This site on a phosphotransferase from Bacillus sp. FJAT-49711 poses a problem of mixed chemistry. Tryptophan and phenylalanine rings offer greasy surface to cover, but they lie among acidic side chains and small hydroxyl groups that are costly to strip of water. A binder has to bury the rings while leaving their polar neighbours either solvated or paired.

The target sequence is: MKDCYEQLHTQINKFSKTLNYFGLVHNDLHQGNLHIVNGEIVLFDFDDCTYQFFAQDLAVSIYHAIWTGTSFHSEWEDFPNYFLTHLLEGYLSERQLSKEMYEQLLILLQMRELFLYNLFKEKWNPESMQDWQFEILQELELNLIEKRIPYEQELEKVRHYFKKGR

The starting design, a minibinder of 64 residues, is: MYERLKMMFAKNQEEYADILEAARRAEEAGLSDMEILSIVLSMAEEKGSAEYAKKTRRVMMDLQ

Predicted structure:
Amino acid sequence: MKDCYEQLHTQINKFSKTLNYFGLVHNDLHQGNLHIVNGEIVLFDFDDCTYQFFAQDLAVSIYHAIWTGTSFHSEWEDFPNYFLTHLLEGYLSERQLSKEMYEQLLILLQMRELFLYNLFKEKWNPESMQDWQFEILQELELNLIEKRIPYEQELEKVRHYFKKGR
Amino acid sequence: MYERLKMMFAKNQEEYADILEAARRAEEAGLSDMEILSIVLSMAEEKGSAEYAKKTRRVMMDLQ
Repeated sequence: MKDCYEQLHTQINKFSKTLNYFGLVHNDLHQGNLHIVNGEIVLFDFDDCTYQFFAQDLAVSIYHAIWTGTSFHSEWEDFPNYFLTHLLEGYLSERQLSKEMYEQLLILLQMRELFLYNLFKEKWNPESMQDWQFEILQELELNLIEKRIPYEQELEKVRHYFKKGR
Repeated sequence: MYERLKMMFAKNQEEYADILEAARRAEEAGLSDMEILSIVLSMAEEKGSAEYAKKTRRVMMDLQ
């Protein structure tokens, strides 16, 4: 896994850190950190904020929303496209989406999966680990070894939202 | 949780009615989401349903 981290870190660091695409991000923007109050979204848990490519917030949101959504919405074969379309259209109403951000997103999704693998590897005690925890670690490890990009096929369908940026 | 599990099993609600009923009763009894999911996982594994066992483990991971 150290080689996987070094490869991904090298890949993401080749991008320029320009103000349009790099800055302060929430860094933990998934559905567990959102509340709906009187029909409005309220964000919380900014403890993980850091300076990073803005695509990082997209990566966290995409990874967790599709991971859970494809598990619960088994009858909704096109749920990933529905989610991505609405997320990216919402993003475009406020910010640009560049082709560089698309490439960053693919790298950052793999880095998110690596982050989770290391987190649970540290959090879950090998002596008391339940079978389901072991199965999750094996799934994450296989994805990382085979260099699988989470949701790559789904992201290709929405690639047209990403334009040559400034 | 029970309403979300109904969505997970939507294609096969008749085949997995026993799992869904166990989940409903567990929720009525006040068991936590992780306790409910553990019951569902155990029953899916007993039935040999690799697909639903995998989905259940993924939800359990995301609750962490």

Every structure and binding outcome here is a computer prediction, and none has been measured. At the start, the binder's first helix and flanking loops lie along target residues S71 to E75. Its fourth helix runs across the target's W67, F120 and W132, with the third helix also reaching W132. Each step makes one or two replacements in the baseline, the best design so far.

## Step 1: M8→E

M8, in the binder's first helix, rests against the target's S71 and F72, and its backbone hydrogen-bonds to F72 and S74. The M8→E variant is predicted to bind less tightly than the baseline. It has no reliable placement on the target, so there are no new contacts to read. Probably a carboxylate is a poor substitute for a flexible, nonpolar chain beside a phenyl ring.

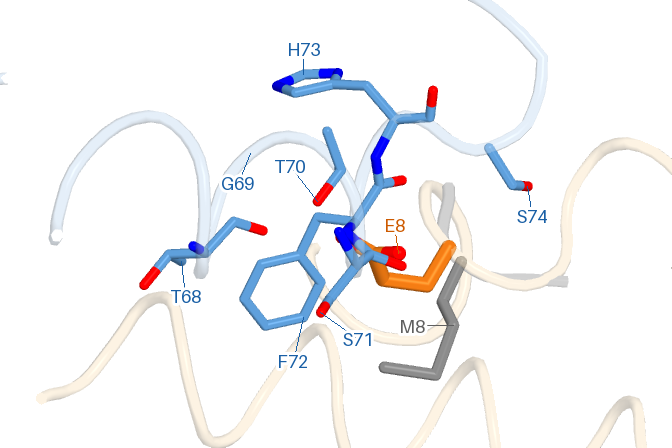
M8→E laid onto the earlier pose near target S71, F72 and S74, with the old side chain gray, the new one orange and target residues blue. Throughout, dashed lines are the polar contacts of just the one model drawn; the discussion ignores those that don't recur across predictions.

## Step 2: L5→F/M60→A

The binder's L5, in the first helix, only grazes target F72, while M60, in the fourth, lies against target W132. Once L5→F/M60→A is introduced, the predicted interaction weakens. The model cannot place this variant with confidence. Alanine would cover less of the tryptophan, but the phenylalanine could equally be responsible.

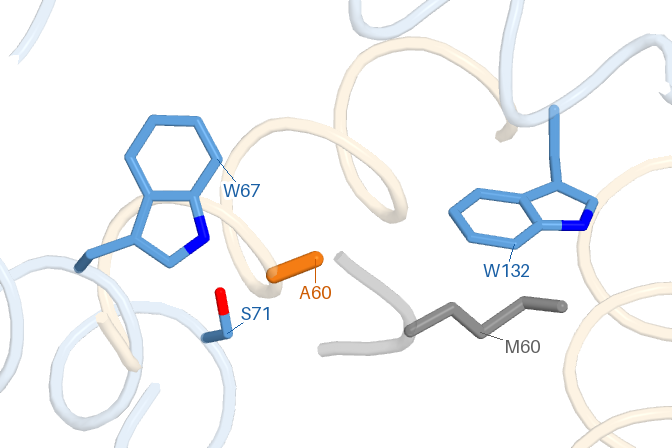
M60→A laid onto the earlier pose, with target W67, S71 and W132.

## Step 3: R58→Q

R58, in the binder's fourth helix, leans on target W67, makes a backbone hydrogen bond with it and forms a salt bridge with target E139. The computed outcome of R58→Q is a loss in engagement, with the docking left uncertain. Glutamine is shorter and neutral, so the starting design may depend on that ion pair.

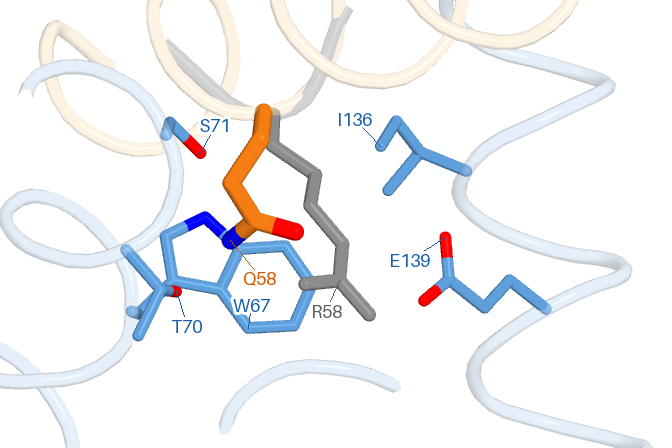
R58→Q laid onto the earlier pose, near target W67, I136 and E139.

## Step 4: K55→P/M60→W

Both positions are in the binder's fourth helix, K55 against target S71 and M60 against target W132. The K55→P/M60→W variant is expected to hold the target less tightly than the baseline, and no dependable complex emerges. Proline lacks the amide hydrogen a helix needs, and tryptophan may be too bulky for the methionine's space. Either could account for the result.

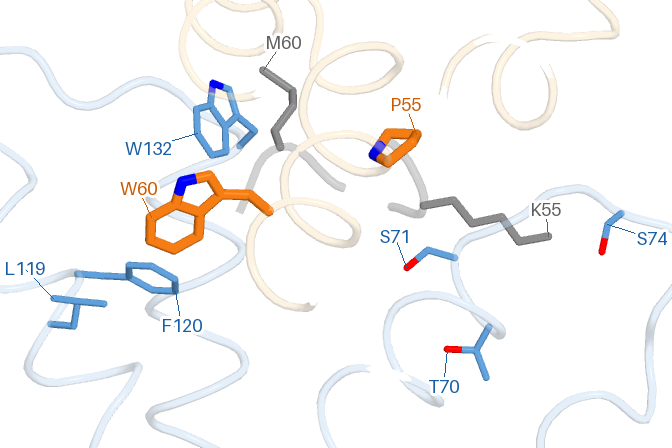
K55→P/M60→W, with target residues including S71, S74, F120 and W132.

## Step 5: R4→D/K55→E

The binder's R4, in the first helix, lies on target F72, and K55 touches target S71. With R4→D/K55→E in place, the modelled interaction weakens and the binder's position is unresolved. Turning two positive charges negative plausibly sits badly with an acidic site, and aspartate has little chain to lay against a ring. Their separate effects are unknown.

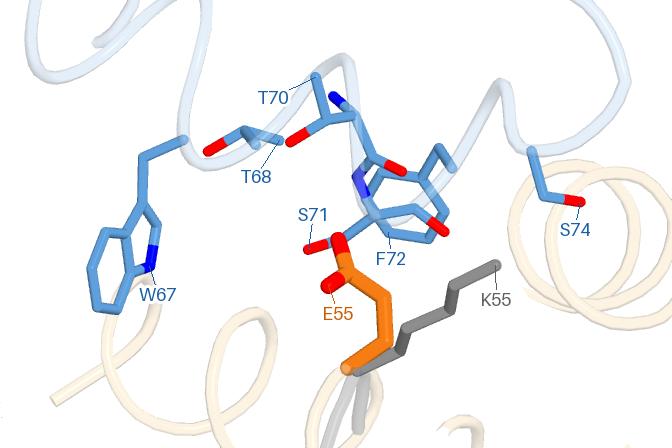
K55→E laid onto the earlier pose, near target S71, F72 and S74.

## Step 6: L5→F

This step takes the binder's L5, with its glancing contact to target F72, on its own. The predicted result of L5→F is a loss, again without a trustworthy pose. So marginal a contact explains little, and the larger ring may instead disturb the binder's own packing. Since this replacement is unfavorable alone, step 2 cannot be blamed specifically on M60→A.

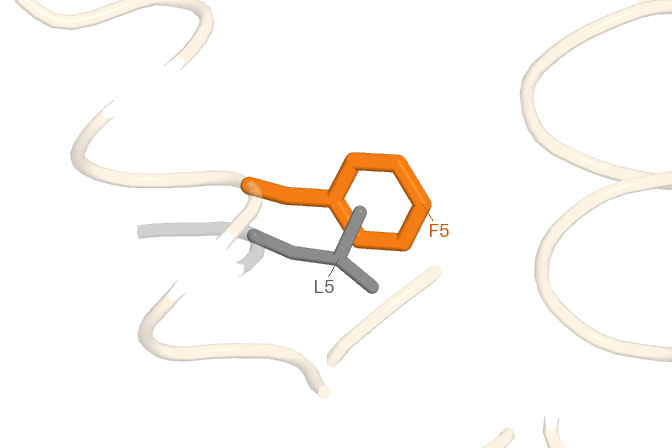
L5→F, with no target residue close enough to be drawn.

## Step 7: R58→G

We return to binder R58, which lies on target W67 and pairs with target E139. The R58→G variant is computed to bind less tightly than the baseline, and its orientation is unclear. Glycine gives up both the charge and the side-chain surface, and it tends to loosen a helix. As with glutamine, the missing salt bridge may matter in this background.

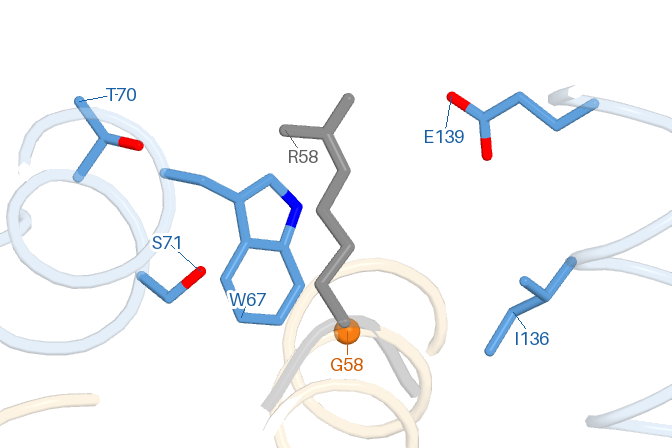
R58→G, with target residues including W67, S71 and E139.

## Step 8: M1→Q

M1, in the loop at the binder's amino terminus, packs against target F72. When M1→Q is introduced, the predicted interaction weakens, and the model settles on no convincing arrangement. Glutamine has similar length but a polar tip, which suggests that F72 prefers nonpolar cover even from the end of the chain. The starting design is still the baseline.

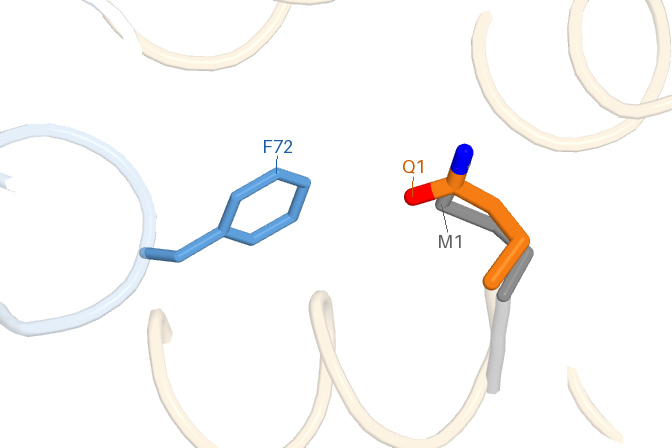
M1→Q laid onto the earlier pose, beside target F72.

## Step 9: K55→R/R57→F

In the binder's fourth helix, K55 touches target S71, and R57 lies across target W132, E135 and I136. The predicted outcome of K55→R/R57→F is a large improvement in engagement, and this variant becomes the baseline.

The binder shifts on the target. R55 keeps the S71 contact and adds a hydrogen bond to target S74, while F57 nestles among the target's F120, W124, W132 and I136. From the third helix, binder E45 now touches target Q130 and W132 and hydrogen-bonds to the latter. In exchange, the binder loses the M8 backbone bond to S74, the A10 contact with E75 and the M34 contact with W132.

A phenyl ring should suit this largely aromatic pocket better than a charged guanidinium, and arginine at 55 offers more reach and more donors than lysine. Both are reasonable contributors, but the replacements arrive together and the pose moves, so neither can take the credit alone.

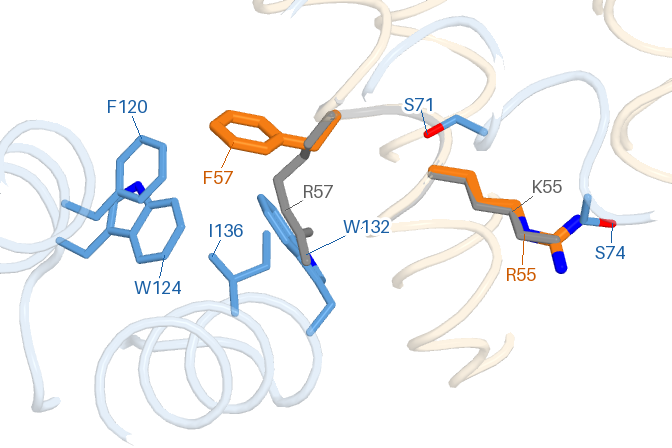
K55→R/R57→F with the old binder laid onto the new pose, showing target S71, S74, F120, W124, W132 and I136.

## Step 10: L41→V/A50→D

In the baseline, L41 of the binder's third helix lies on target W132, and A50 of the fourth touches target D131 and W132. The L41→V/A50→D variant is predicted to bind far less tightly, with no credible docking. Valine may fall short of the tryptophan, and aspartate would bring negative charge close to target D131 and E135. The pair does not tell us which matters more.

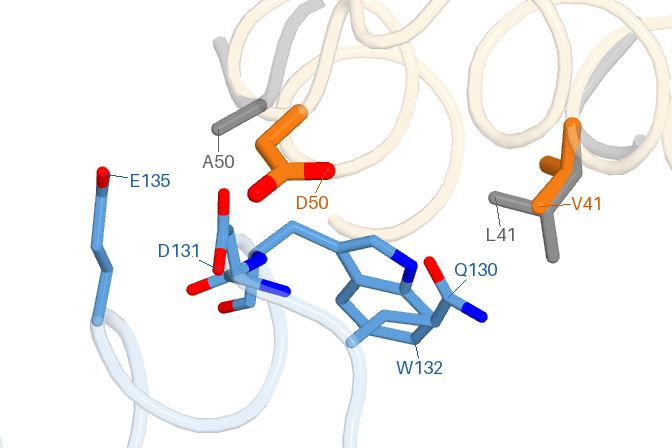
L41→V/A50→D laid onto the earlier pose, with target Q130, D131, W132 and E135.

## Step 11: V59→E

V59, in the binder's fourth helix, meets target F72, the ring also contacted by binder M1, R4 and M8. Once V59→E is introduced, the computed interaction weakens sharply and the complex is no longer well defined. The likely cost is that of forcing a charge into a nonpolar contact, much as with M8→E.

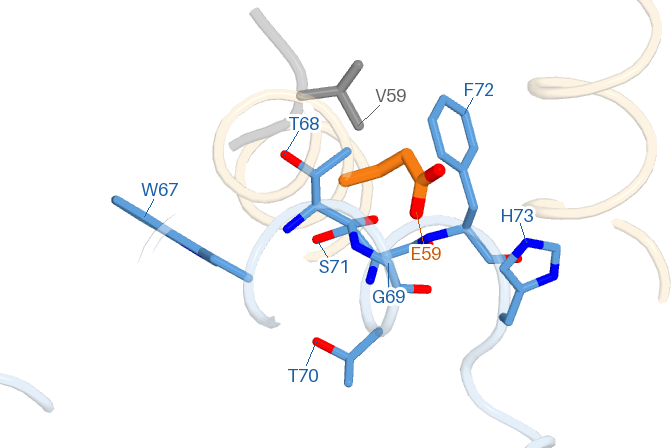
V59→E laid onto the earlier pose, near target T68, S71 and F72.

## Step 12: A50→V

Here the binder's small A50, against target D131 and W132, is changed alone. The modelled effect of A50→V on engagement is a loss. Valine keeps both contacts and also reaches target E135, so touching more of the target is not enough. It probably crowds the carboxylates without offering a hydrogen bond, and its branched side chain is less at home in a helix.

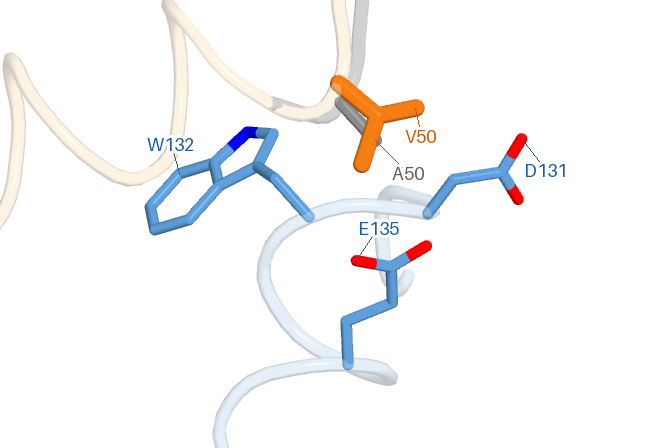
A50→V, with target D131, W132 and E135.

## Step 13: K54→N/R58→I

In the baseline's fourth helix, K54 runs along target W132, E135 and I136 and forms salt bridges with E135 and E139. Binder R58 rests on target W67 and also pairs with E139. The K54→N/R58→I variant is expected to bind much less tightly, and it cannot be positioned reliably. Removing both positive charges leaves these glutamates without their salt-bridge partners, a plausible cause, though the shape of either new side chain could also contribute.

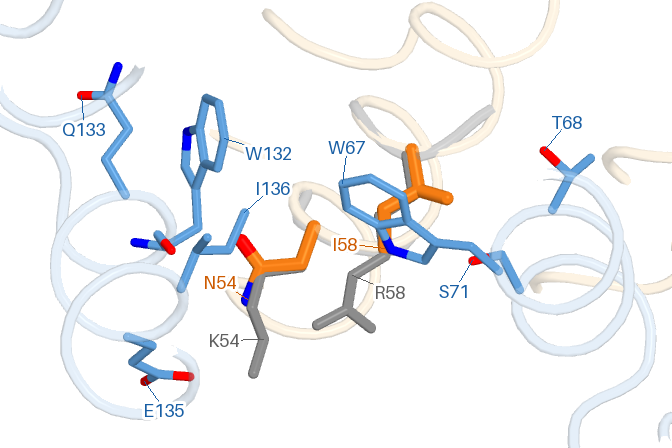
K54→N/R58→I laid onto the earlier pose, near target W67, W132, E135 and I136.

## Step 14: A50→N

The baseline still has A50 beside target D131 and W132. With A50→N introduced, the predicted interaction strengthens, and the replacement is carried forward. Asparagine retains those contacts and reaches target E135 as valine does, but it also hydrogen-bonds to that glutamate. A neutral donor appears to be what this acidic edge favors. That reading fits the aspartate of step 10 too, which has nearly the same shape but a repelling charge, although it is only seen alongside L41→V.

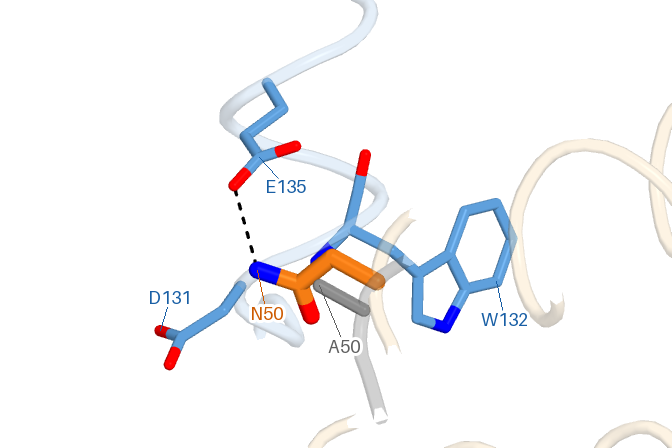
A50→N, with target D131, W132 and E135.

## Step 15: R58→A

Binder R58 still lies on target W67 and shares target E139 with binder K54. The computed outcome of R58→A is an improvement in engagement, giving a new baseline. Alanine keeps the W67 contact and gives up the salt bridge. Elsewhere, binder F57 now reaches W67, and binder K11 forms a salt bridge with target E75.

Why should arginine be dispensable now, when glutamine and glycine both fare worse? Those replacements are made in the starting design, where R58 is the only salt-bridge partner of E139. In the shifted pose K54 also serves that glutamate, and step 13 removes both. With K54 present, a small, helix-favoring residue may let the binder settle around W67. Background and side chain both differ between these comparisons, so this remains an inference.

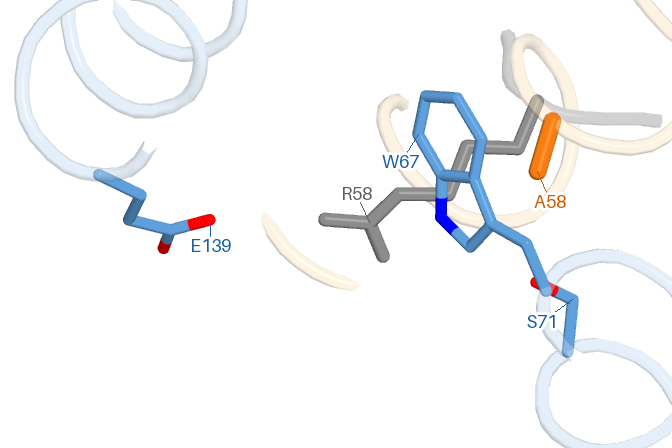
R58→A, with target W67, S71 and E139.

## Step 16: D62→S

D62, late in the binder's fourth helix, touches target H64 and T68 and hydrogen-bonds to T68. The D62→S variant is predicted to bind about as tightly as the baseline, which therefore keeps its aspartate. Serine preserves the contact and hydrogen bond with T68 but no longer meets H64. A small polar partner for the threonine seems sufficient, with little need for the charge.

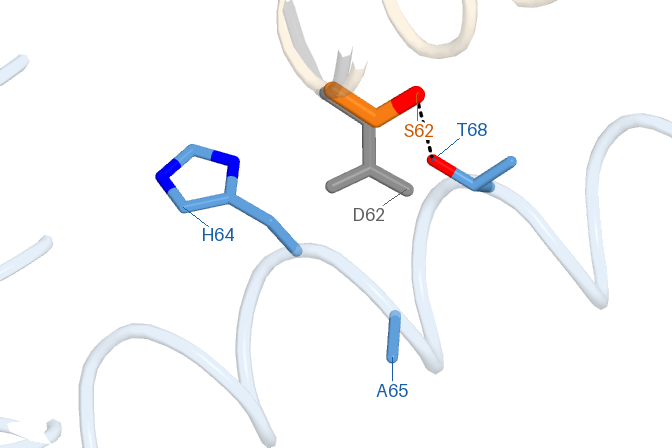
D62→S, with target H64, A65 and T68.

## Step 17: M61→E

M61, in the binder's fourth helix, lies against target F120, a ring that binder F57 also touches. Once M61→E is introduced, the modelled interaction weakens greatly, and no secure pose remains. Glutamate has comparable length, so the trouble is probably its charge, which would be poorly solvated at this hydrophobic patch.

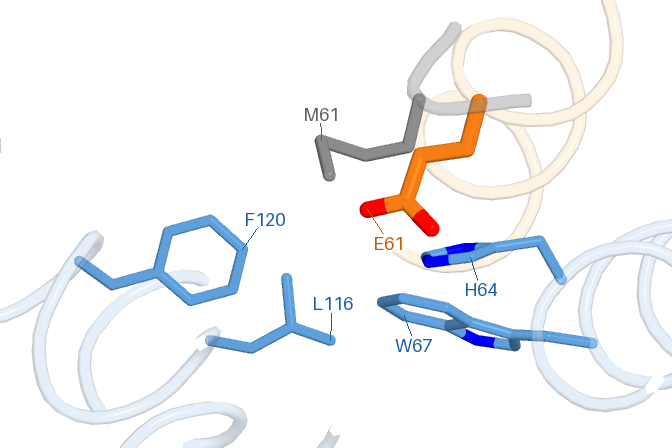
M61→E laid onto the earlier pose, with target H64, W67, L116 and F120.

## Step 18: M8→L

The binder's M8 still sits against target S71 and F72. The predicted outcome of M8→L is a large loss in engagement. Leucine touches the same residues, yet binder M7 leaves target H73, binder R55 loses its hydrogen bond to target S74, and binder D62 leaves target H64. Its branching may nudge the neighbouring helices out of place where methionine can bend to fit, though these contact changes do not fully explain so large an effect. Together with step 1, this suggests that the position needs the right shape as well as nonpolar character.

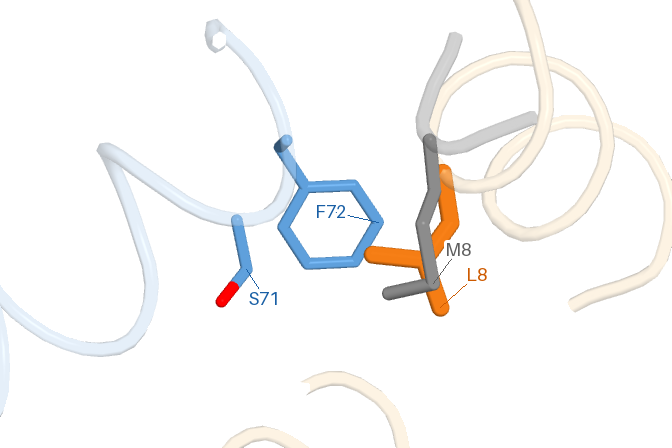
M8→L, with target S71 and F72.

## The resulting design

The best design is the baseline from step 15, carrying A50→N/K55→R/R57→F/R58→A, all in the fourth helix. It is predicted to bind far better than the starting design, and its interface is modelled with confidence.

Its sequence is: MYERLKMMFAKNQEEYADILEAARRAEEAGLSDMEILSIVLSMAEEKGSNEYAKRTFAVMMDLQ

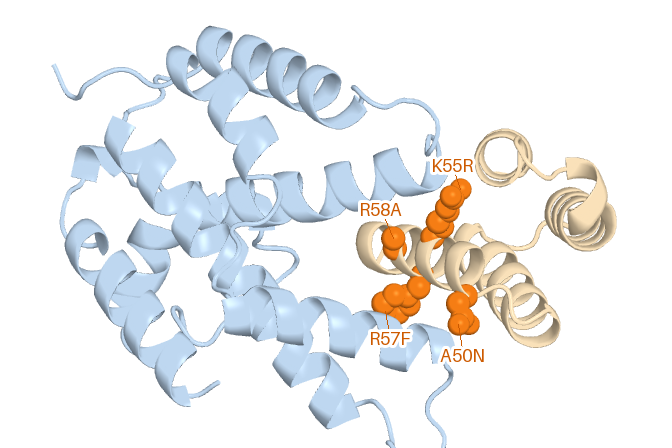
The whole final complex, with the target pale blue, the binder pale orange and the side chains that differ from the start shown as orange spheres.

## What this target wants

The predictions favor nonpolar cover for the target's aromatic patches. Binder F57 sits among target W67, F120, W124, W132 and I136, although its benefit is only seen together with R55, which hydrogen-bonds to target S74. Binder M61 adds cover on F120, and L41, E45 and A53 flank W132. Around target F72 the binder does best keeping M1, M8 and V59, with unbranched methionine preferred to leucine at position 8.

At the acidic edge, the predictions favor donors and well-placed positive charge: binder N50 for target E135, K54 for E135 and E139, and K11 for E75. With K54 paired, a small alanine at 58 is preferred to arginine against W67. Position 62 accepts either aspartate or serine as a partner for target T68.

They argue against carboxylates facing the rings at binder positions 8, 59 and 61, against valine at 50 and phenylalanine at 5, and, less certainly, against leaving the target's glutamates without a positive partner.